Side-chain changes in a minibinder against a rhodanese-related sulfurtransferase

The starting design is a 63-residue minibinder that lays three strands against a bacterial rhodanese-related sulfurtransferase, or possibly one domain of it. All structures and binding effects described here are computed predictions, not laboratory measurements.

Target: MDELQRLQHWYRKQCNEDWEHTFGVTIETLDNPGWHVSIDLIETELEQKPFASISHGDSEDDADWIICTVEKSQFVASGGAGNLTELLGVFLSWAEA

Starting design: SRLFNVIYTDDDGNRFRFIVRLDGDELTVLAARSLSSDGDASDEALTADIKDRIKEIVPERYA

Predicted structure:
């Protein structure tokens, strides 16, 4: 399955007629440019799962960059305009391990 | 609201990546990472001095 199908699968597993009324997945764009992904972990199996923050793209001129963290029971990730699939892949690999 | 990737260099030459949300006059730091070292920058460690500086920079560059 590709990253989008895997994300849909994970999201459906969280849906229980309650969680999805308050929590979810947000994918937004950065103005300069890039992607920002936010995934609520509250009341999921991931809420207490350790995550080691991941980043690359250590030159200010790199268009290929990511930053992924877990903060306040959210997976929070951002990256360059070409990095959306990578951001989703980081989440999914962590969630599925 | 509007989201930005901001590369900031302090007076000592240390570089940081900030992900920020601007909503009217309110700026929120969503994530931060030092680019000059491999360590994580906690939101708390960076808010004391750098957050005020970013609040000056974002309106000048992106407003």

On the binder's first strand, Leu3 and Asn5 make backbone hydrogen bonds to target Asp31 and Asn32. On the second, Ile19 rests against target Trp65, Ile67 and Ser78, while Arg15, Arg17 and Arg21 supply polar contacts. The third strand touches target His36 and Ile67. Each variant is made from, and compared with, the best design so far, called the parent.

Variant 1. The predicted effect of L3F and F4T on target engagement is a large reduction. In the parent, Leu3 fits against target Glu28, Leu30 and His36, and Phe4 lies against target Asp31. The variant cannot be placed reliably. Crowding at position 3 and lost aromatic surface at position 4 are both possible causes.

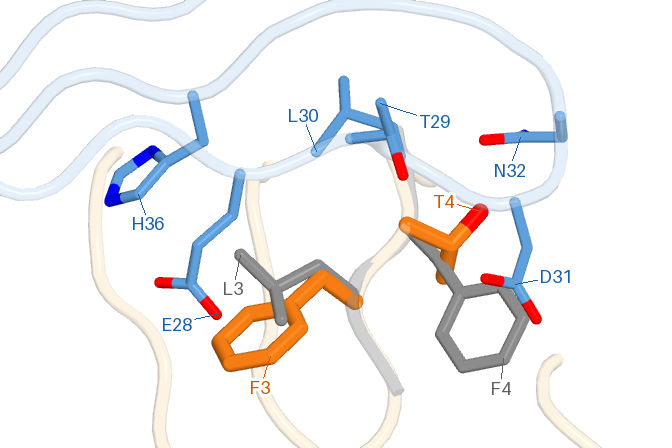
L3F and F4T, overlaid on the parent's pose, with old side chains gray, new ones orange, and target residues including Glu28, Asp31 and His36 blue. In every panel, a dashed line is a polar contact in that particular model; the text follows the consensus of the predictions, so the two can differ.

Variant 2. I19Q with R33H is predicted to be unfavorable for binding. His33 keeps the arginine's contact with target Ile67. Gln19, however, leaves target Trp65 and Ile67 and touches only target His36 and Ser78, suggesting that a polar amide covers this hydrophobic patch poorly.

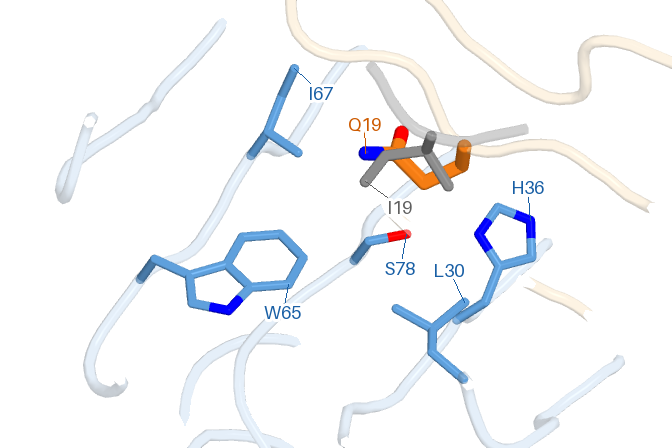
I19Q beside target His36, Trp65, Ile67 and Ser78.

Variant 3. Here is what R17I and D40Q do to this binder: they lower its predicted affinity. Arg17 had bonded to the backbone of target Gly57 and leaned on target Trp65, whereas loop residue Asp40 had no lasting contact. No dependable pose emerges, but isoleucine's side chain cannot supply that hydrogen bond, which may explain the loss.

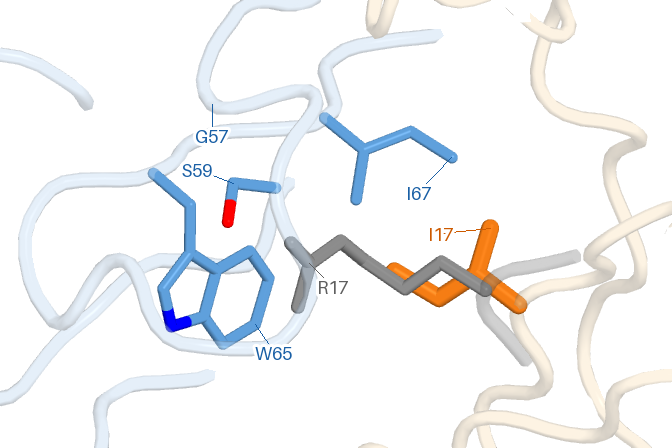
R17I, overlaid on the parent's pose, near target Gly57 and Trp65.

Variant 4. With I7F and R33V, predicted engagement improves. Ile7 touched only target Glu60, while the larger phenylalanine also reaches target Ser59. Val33 retains the contact with target Ile67, which binder Arg17 now shares. Broader packing plausibly accounts for the gain, although neither change is tested alone. This variant becomes the parent.

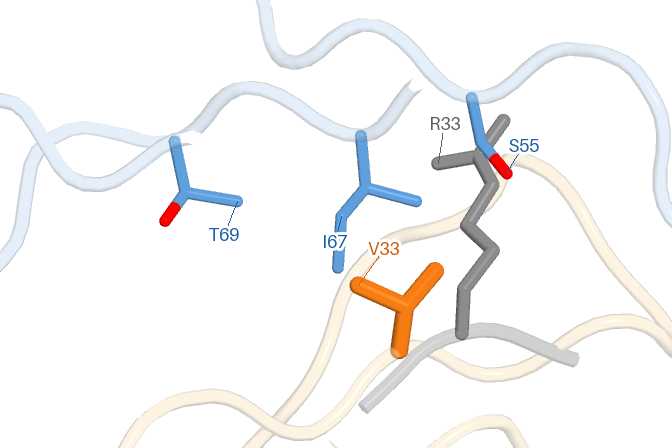
R33V beside target Ser55, Ile67 and Thr69.

Variant 5. F4A with F7H is computed to be strongly unfavorable. The parent's phenylalanines cover target Asp31 at one end of the first strand and target Ser59 and Glu60 at the other. Without them the binder has no reliable placement, perhaps because both ends lose hydrophobic surface.

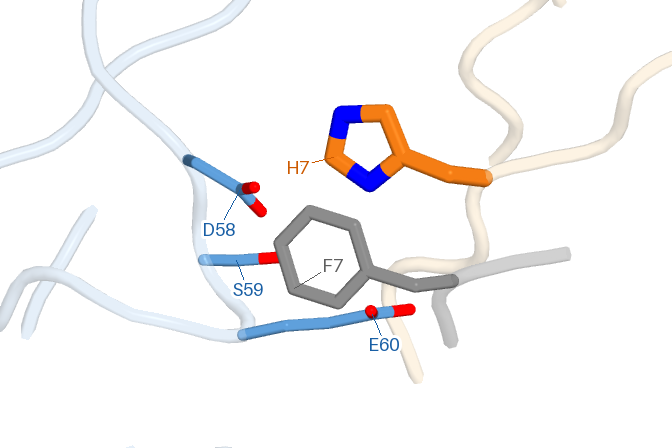
F7H near target Asp58, Ser59 and Glu60.

Variant 6. T47A and P59K raise predicted affinity. Position 47, in a loop, and position 59, in the helix, make no steady target contact before or after. Binder Asp40 replaces Asp43 near the like-charged target Glu71, but the contacts do not explain the gain. Both changes are carried forward.

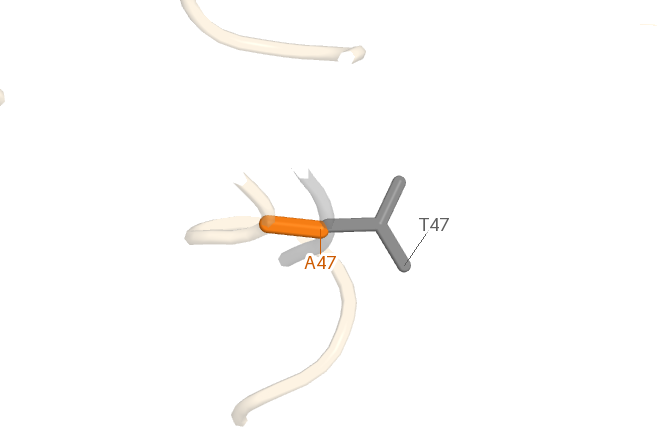
T47A, with no target residue near enough to be drawn.

Variant 7. Modelled engagement falls sharply with N5L and R17F. Leu5 preserves the backbone bond to target Asn32 and the contact with target Trp65. Phe17 gives up target Gly57 and Trp65 and lies against target Ile67, Thr69 and Val76. The binder shifts, and its Arg15 and Ile19 lose target Asp58 and Trp65, respectively. Arg17 may therefore help hold the sheet in position.

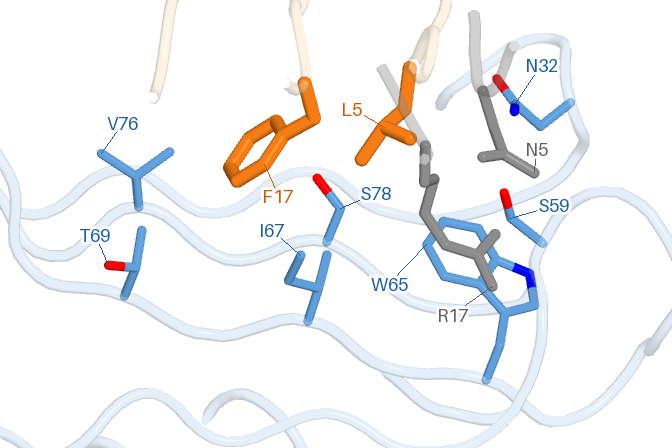
N5L and R17F among target Asn32, Trp65, Ile67, Thr69 and Val76.

Variant 8. A31Q with S37P is favorable in the prediction. Ala31, on the third strand, only grazed target Ile67 and Val76. Gln31 packs against both and hydrogen-bonds to target Thr69, Ser78 and the Val76 backbone, while binder Asp43 gains a salt bridge to target Lys72. Loop position 37 makes no steady contact either way, so glutamine's reach and amide are the likelier cause. Both changes join the parent.

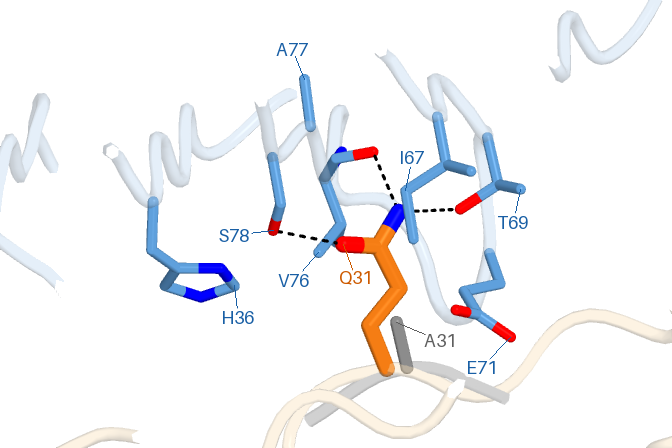
A31Q beside target Ile67, Thr69, Val76 and Ser78.

Variant 9. R15E and R17F greatly lower expected affinity. The two arginines had bonded to the backbone of target Asp58 and Gly57. Glu15 finds no steady partner, and Phe17 offers only packing, against target Trp65, Ile67 and Ser78. This acidic target loop appears to prefer positively charged hydrogen-bond donors.

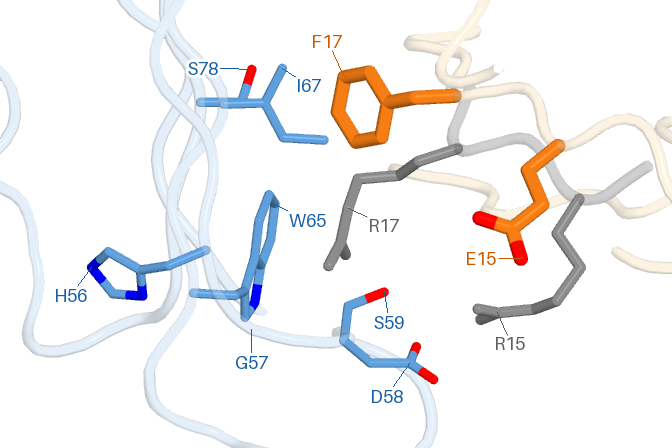
R15E and R17F near target Gly57, Asp58, Trp65 and Ile67.

Variant 10. The computed effect of R21V and L30V is reduced engagement. Val21 loses the arginine's salt bridge to target Glu28, and Val30 only brushes target His36, against which the leucine rested. Both replacements seem too short for their sites, and Val21 also lacks the complementary charge.

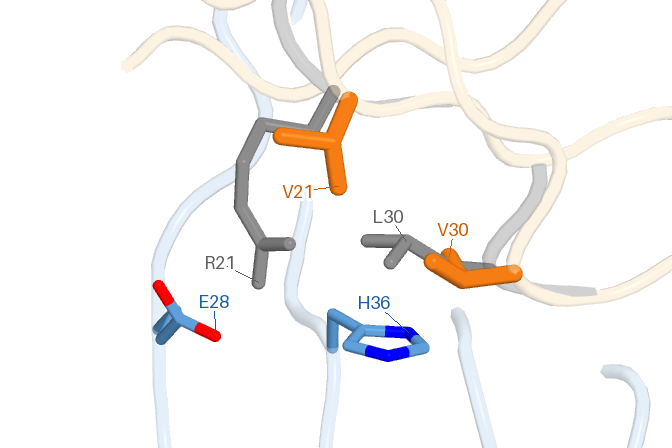
R21V and L30V opposite target Glu28 and His36.

Variant 11. N5L with Q31Y is predicted to be highly unfavorable. The parent's Asn5 meets target Asn32 and Trp65, and its Gln31 bonds to target Thr69, Val76 and Ser78. The variant's pose is uncertain. A bulky tyrosine probably cannot reproduce glutamine's bonds, though N5L may contribute too.

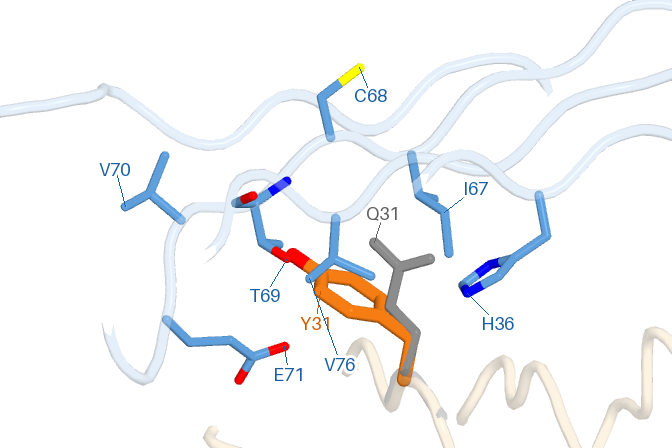
Q31Y, overlaid on the parent's pose, near target Ile67, Thr69 and Val76.

Variant 12. Here is what F4N and Y62S do: they sharply lower predicted affinity. Asn4 scarcely reaches target Asp31, which Phe4 covered. In the helix, Ser62 loses both the packing and the hydrogen bond that tyrosine made with target Asn32. The two large rings apparently help enclose this target loop.

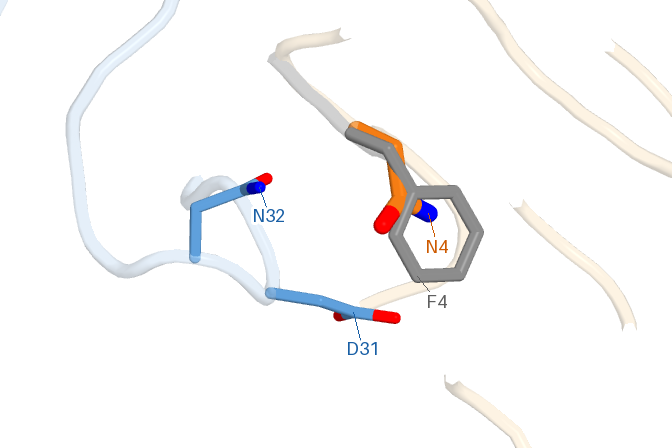
F4N beside target Asp31 and Asn32.

Variant 13. With L3F and R17P, modelled engagement is greatly reduced. No trustworthy pose shows what becomes of Leu3's contacts around target His36 or Arg17's with target Gly57, Trp65 and Ile67. Proline lacks a backbone NH and may disrupt the second strand, while phenylalanine may crowd position 3.

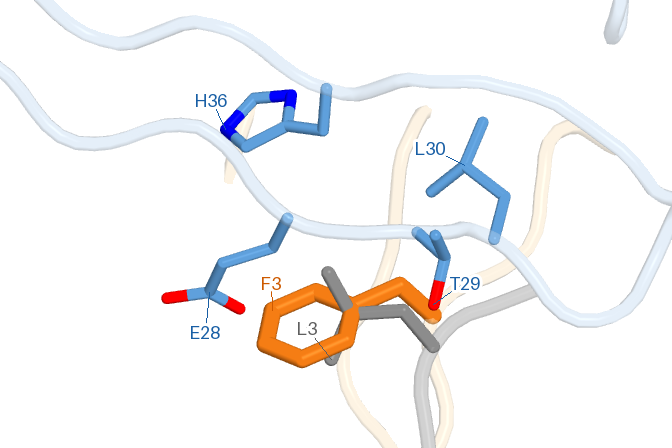
L3F near target Glu28, Leu30 and His36.

Variant 14. F4K with F7K is strongly unfavorable in the prediction. Lys4 stays against target Asp31 and adds a salt bridge. Lys7 still touches target Glu60, trades packing on target Ser59 for a bond to its backbone, and pairs with target Asp62. The contacts alone do not explain the loss, though exposed salt bridges may be worth less than aromatic packing.

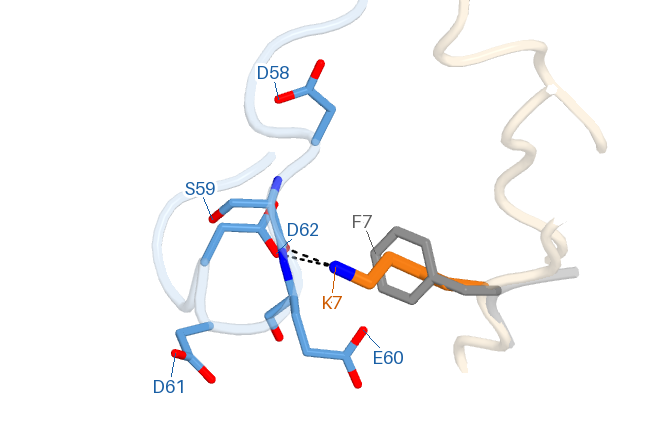
F7K beside target Ser59, Glu60 and Asp62.

Variant 15. F7H and R21T lower computed affinity by a wide margin. His7 keeps target Glu60 but loses target Ser59, and Thr21 forfeits the salt bridge to target Glu28. New bridges from binder Arg15 and Arg61 to target Asp58 and Glu60 apparently cannot compensate.

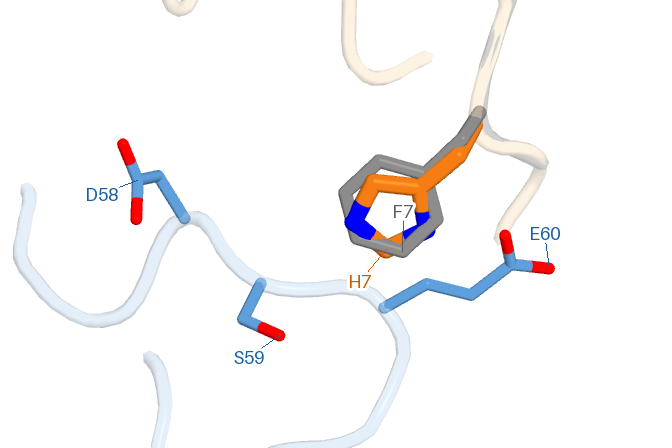
F7H beside target Asp58, Ser59 and Glu60.

Variant 16. Predicted engagement is reduced by L3Q and L30T. Gln3 keeps the backbone bond to target Asp31 and hydrogen-bonds to target Glu28, but no longer packs against target His36. Thr30 also retains little contact with that histidine, which seems better served by two nonpolar leucines.

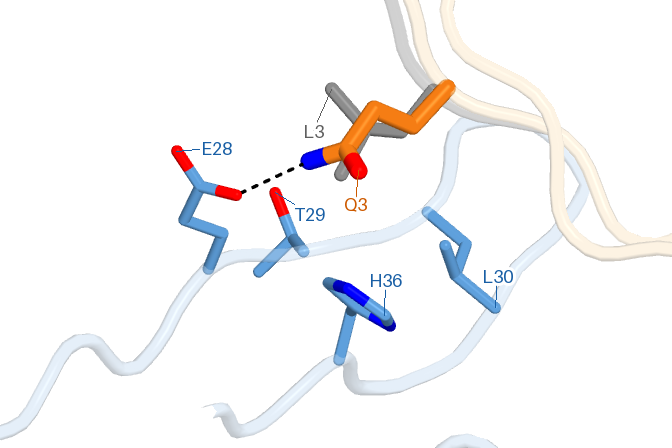
L3Q among target Glu28, Leu30 and His36.

Variant 17. R17K with L35A is modelled as very unfavorable. Lys17 retains target Gly57 and Trp65 but loses target Ile67. Shortening loop residue Leu35 removes its contact with target Asp58, and binder Arg15 loses its bond there too. Lysine's narrower tip, the missing leucine, or both could be responsible.

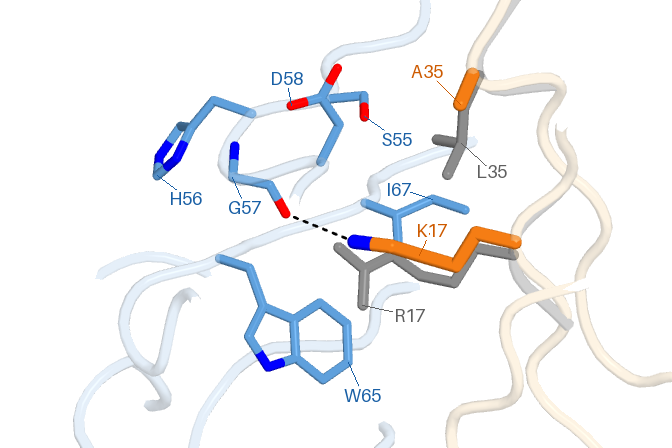
R17K and L35A near target Gly57, Asp58, Trp65 and Ile67.

The best design is variant 8, which carries I7F, A31Q, R33V, S37P, T47A and P59K. It is predicted to bind far better than the starting design, with a confidently modelled interface.

Final design: SRLFNVFYTDDDGNRFRFIVRLDGDELTVLQAVSLSPDGDASDEALAADIKDRIKEIVKERYA

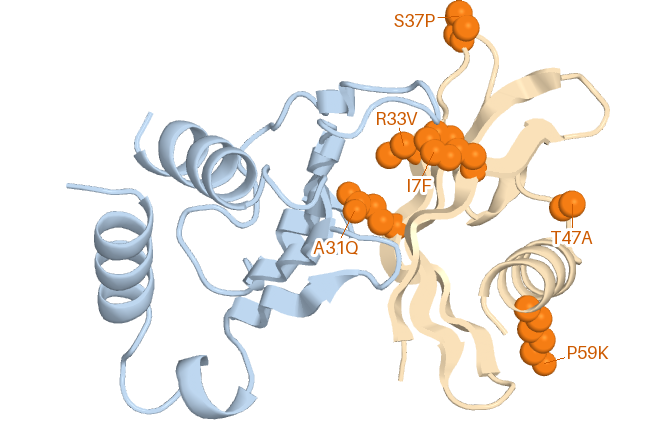
The final complex, with the target pale blue, the binder pale orange, and side chains that differ from the start as orange spheres.

Against this target, the predictions favor a sheet with an aliphatic center: binder Ile19 and Val33 over the target's Trp65 and Ile67 patch, and binder Leu3 and Leu30 against target His36. They favor aromatic rings at the edges, with Phe4 and Tyr62 at target Asp31 and Asn32, and Phe7 at target Ser59 and Glu60. The preferred polar side chains are long: Arg15 and Arg17 reach the backbone of target Asp58 and Gly57, Arg21 pairs with target Glu28, and Gln31 bonds to target Thr69 and Ser78.

Because the changes come in pairs, each individual preference remains an inference. Taken together, the predictions argue against making the center polar, shortening its leucines, replacing the second strand's three contacting arginines, placing bulky rings at positions 3 or 31, and trading the first strand's phenylalanines for lysines merely because the target is acidic.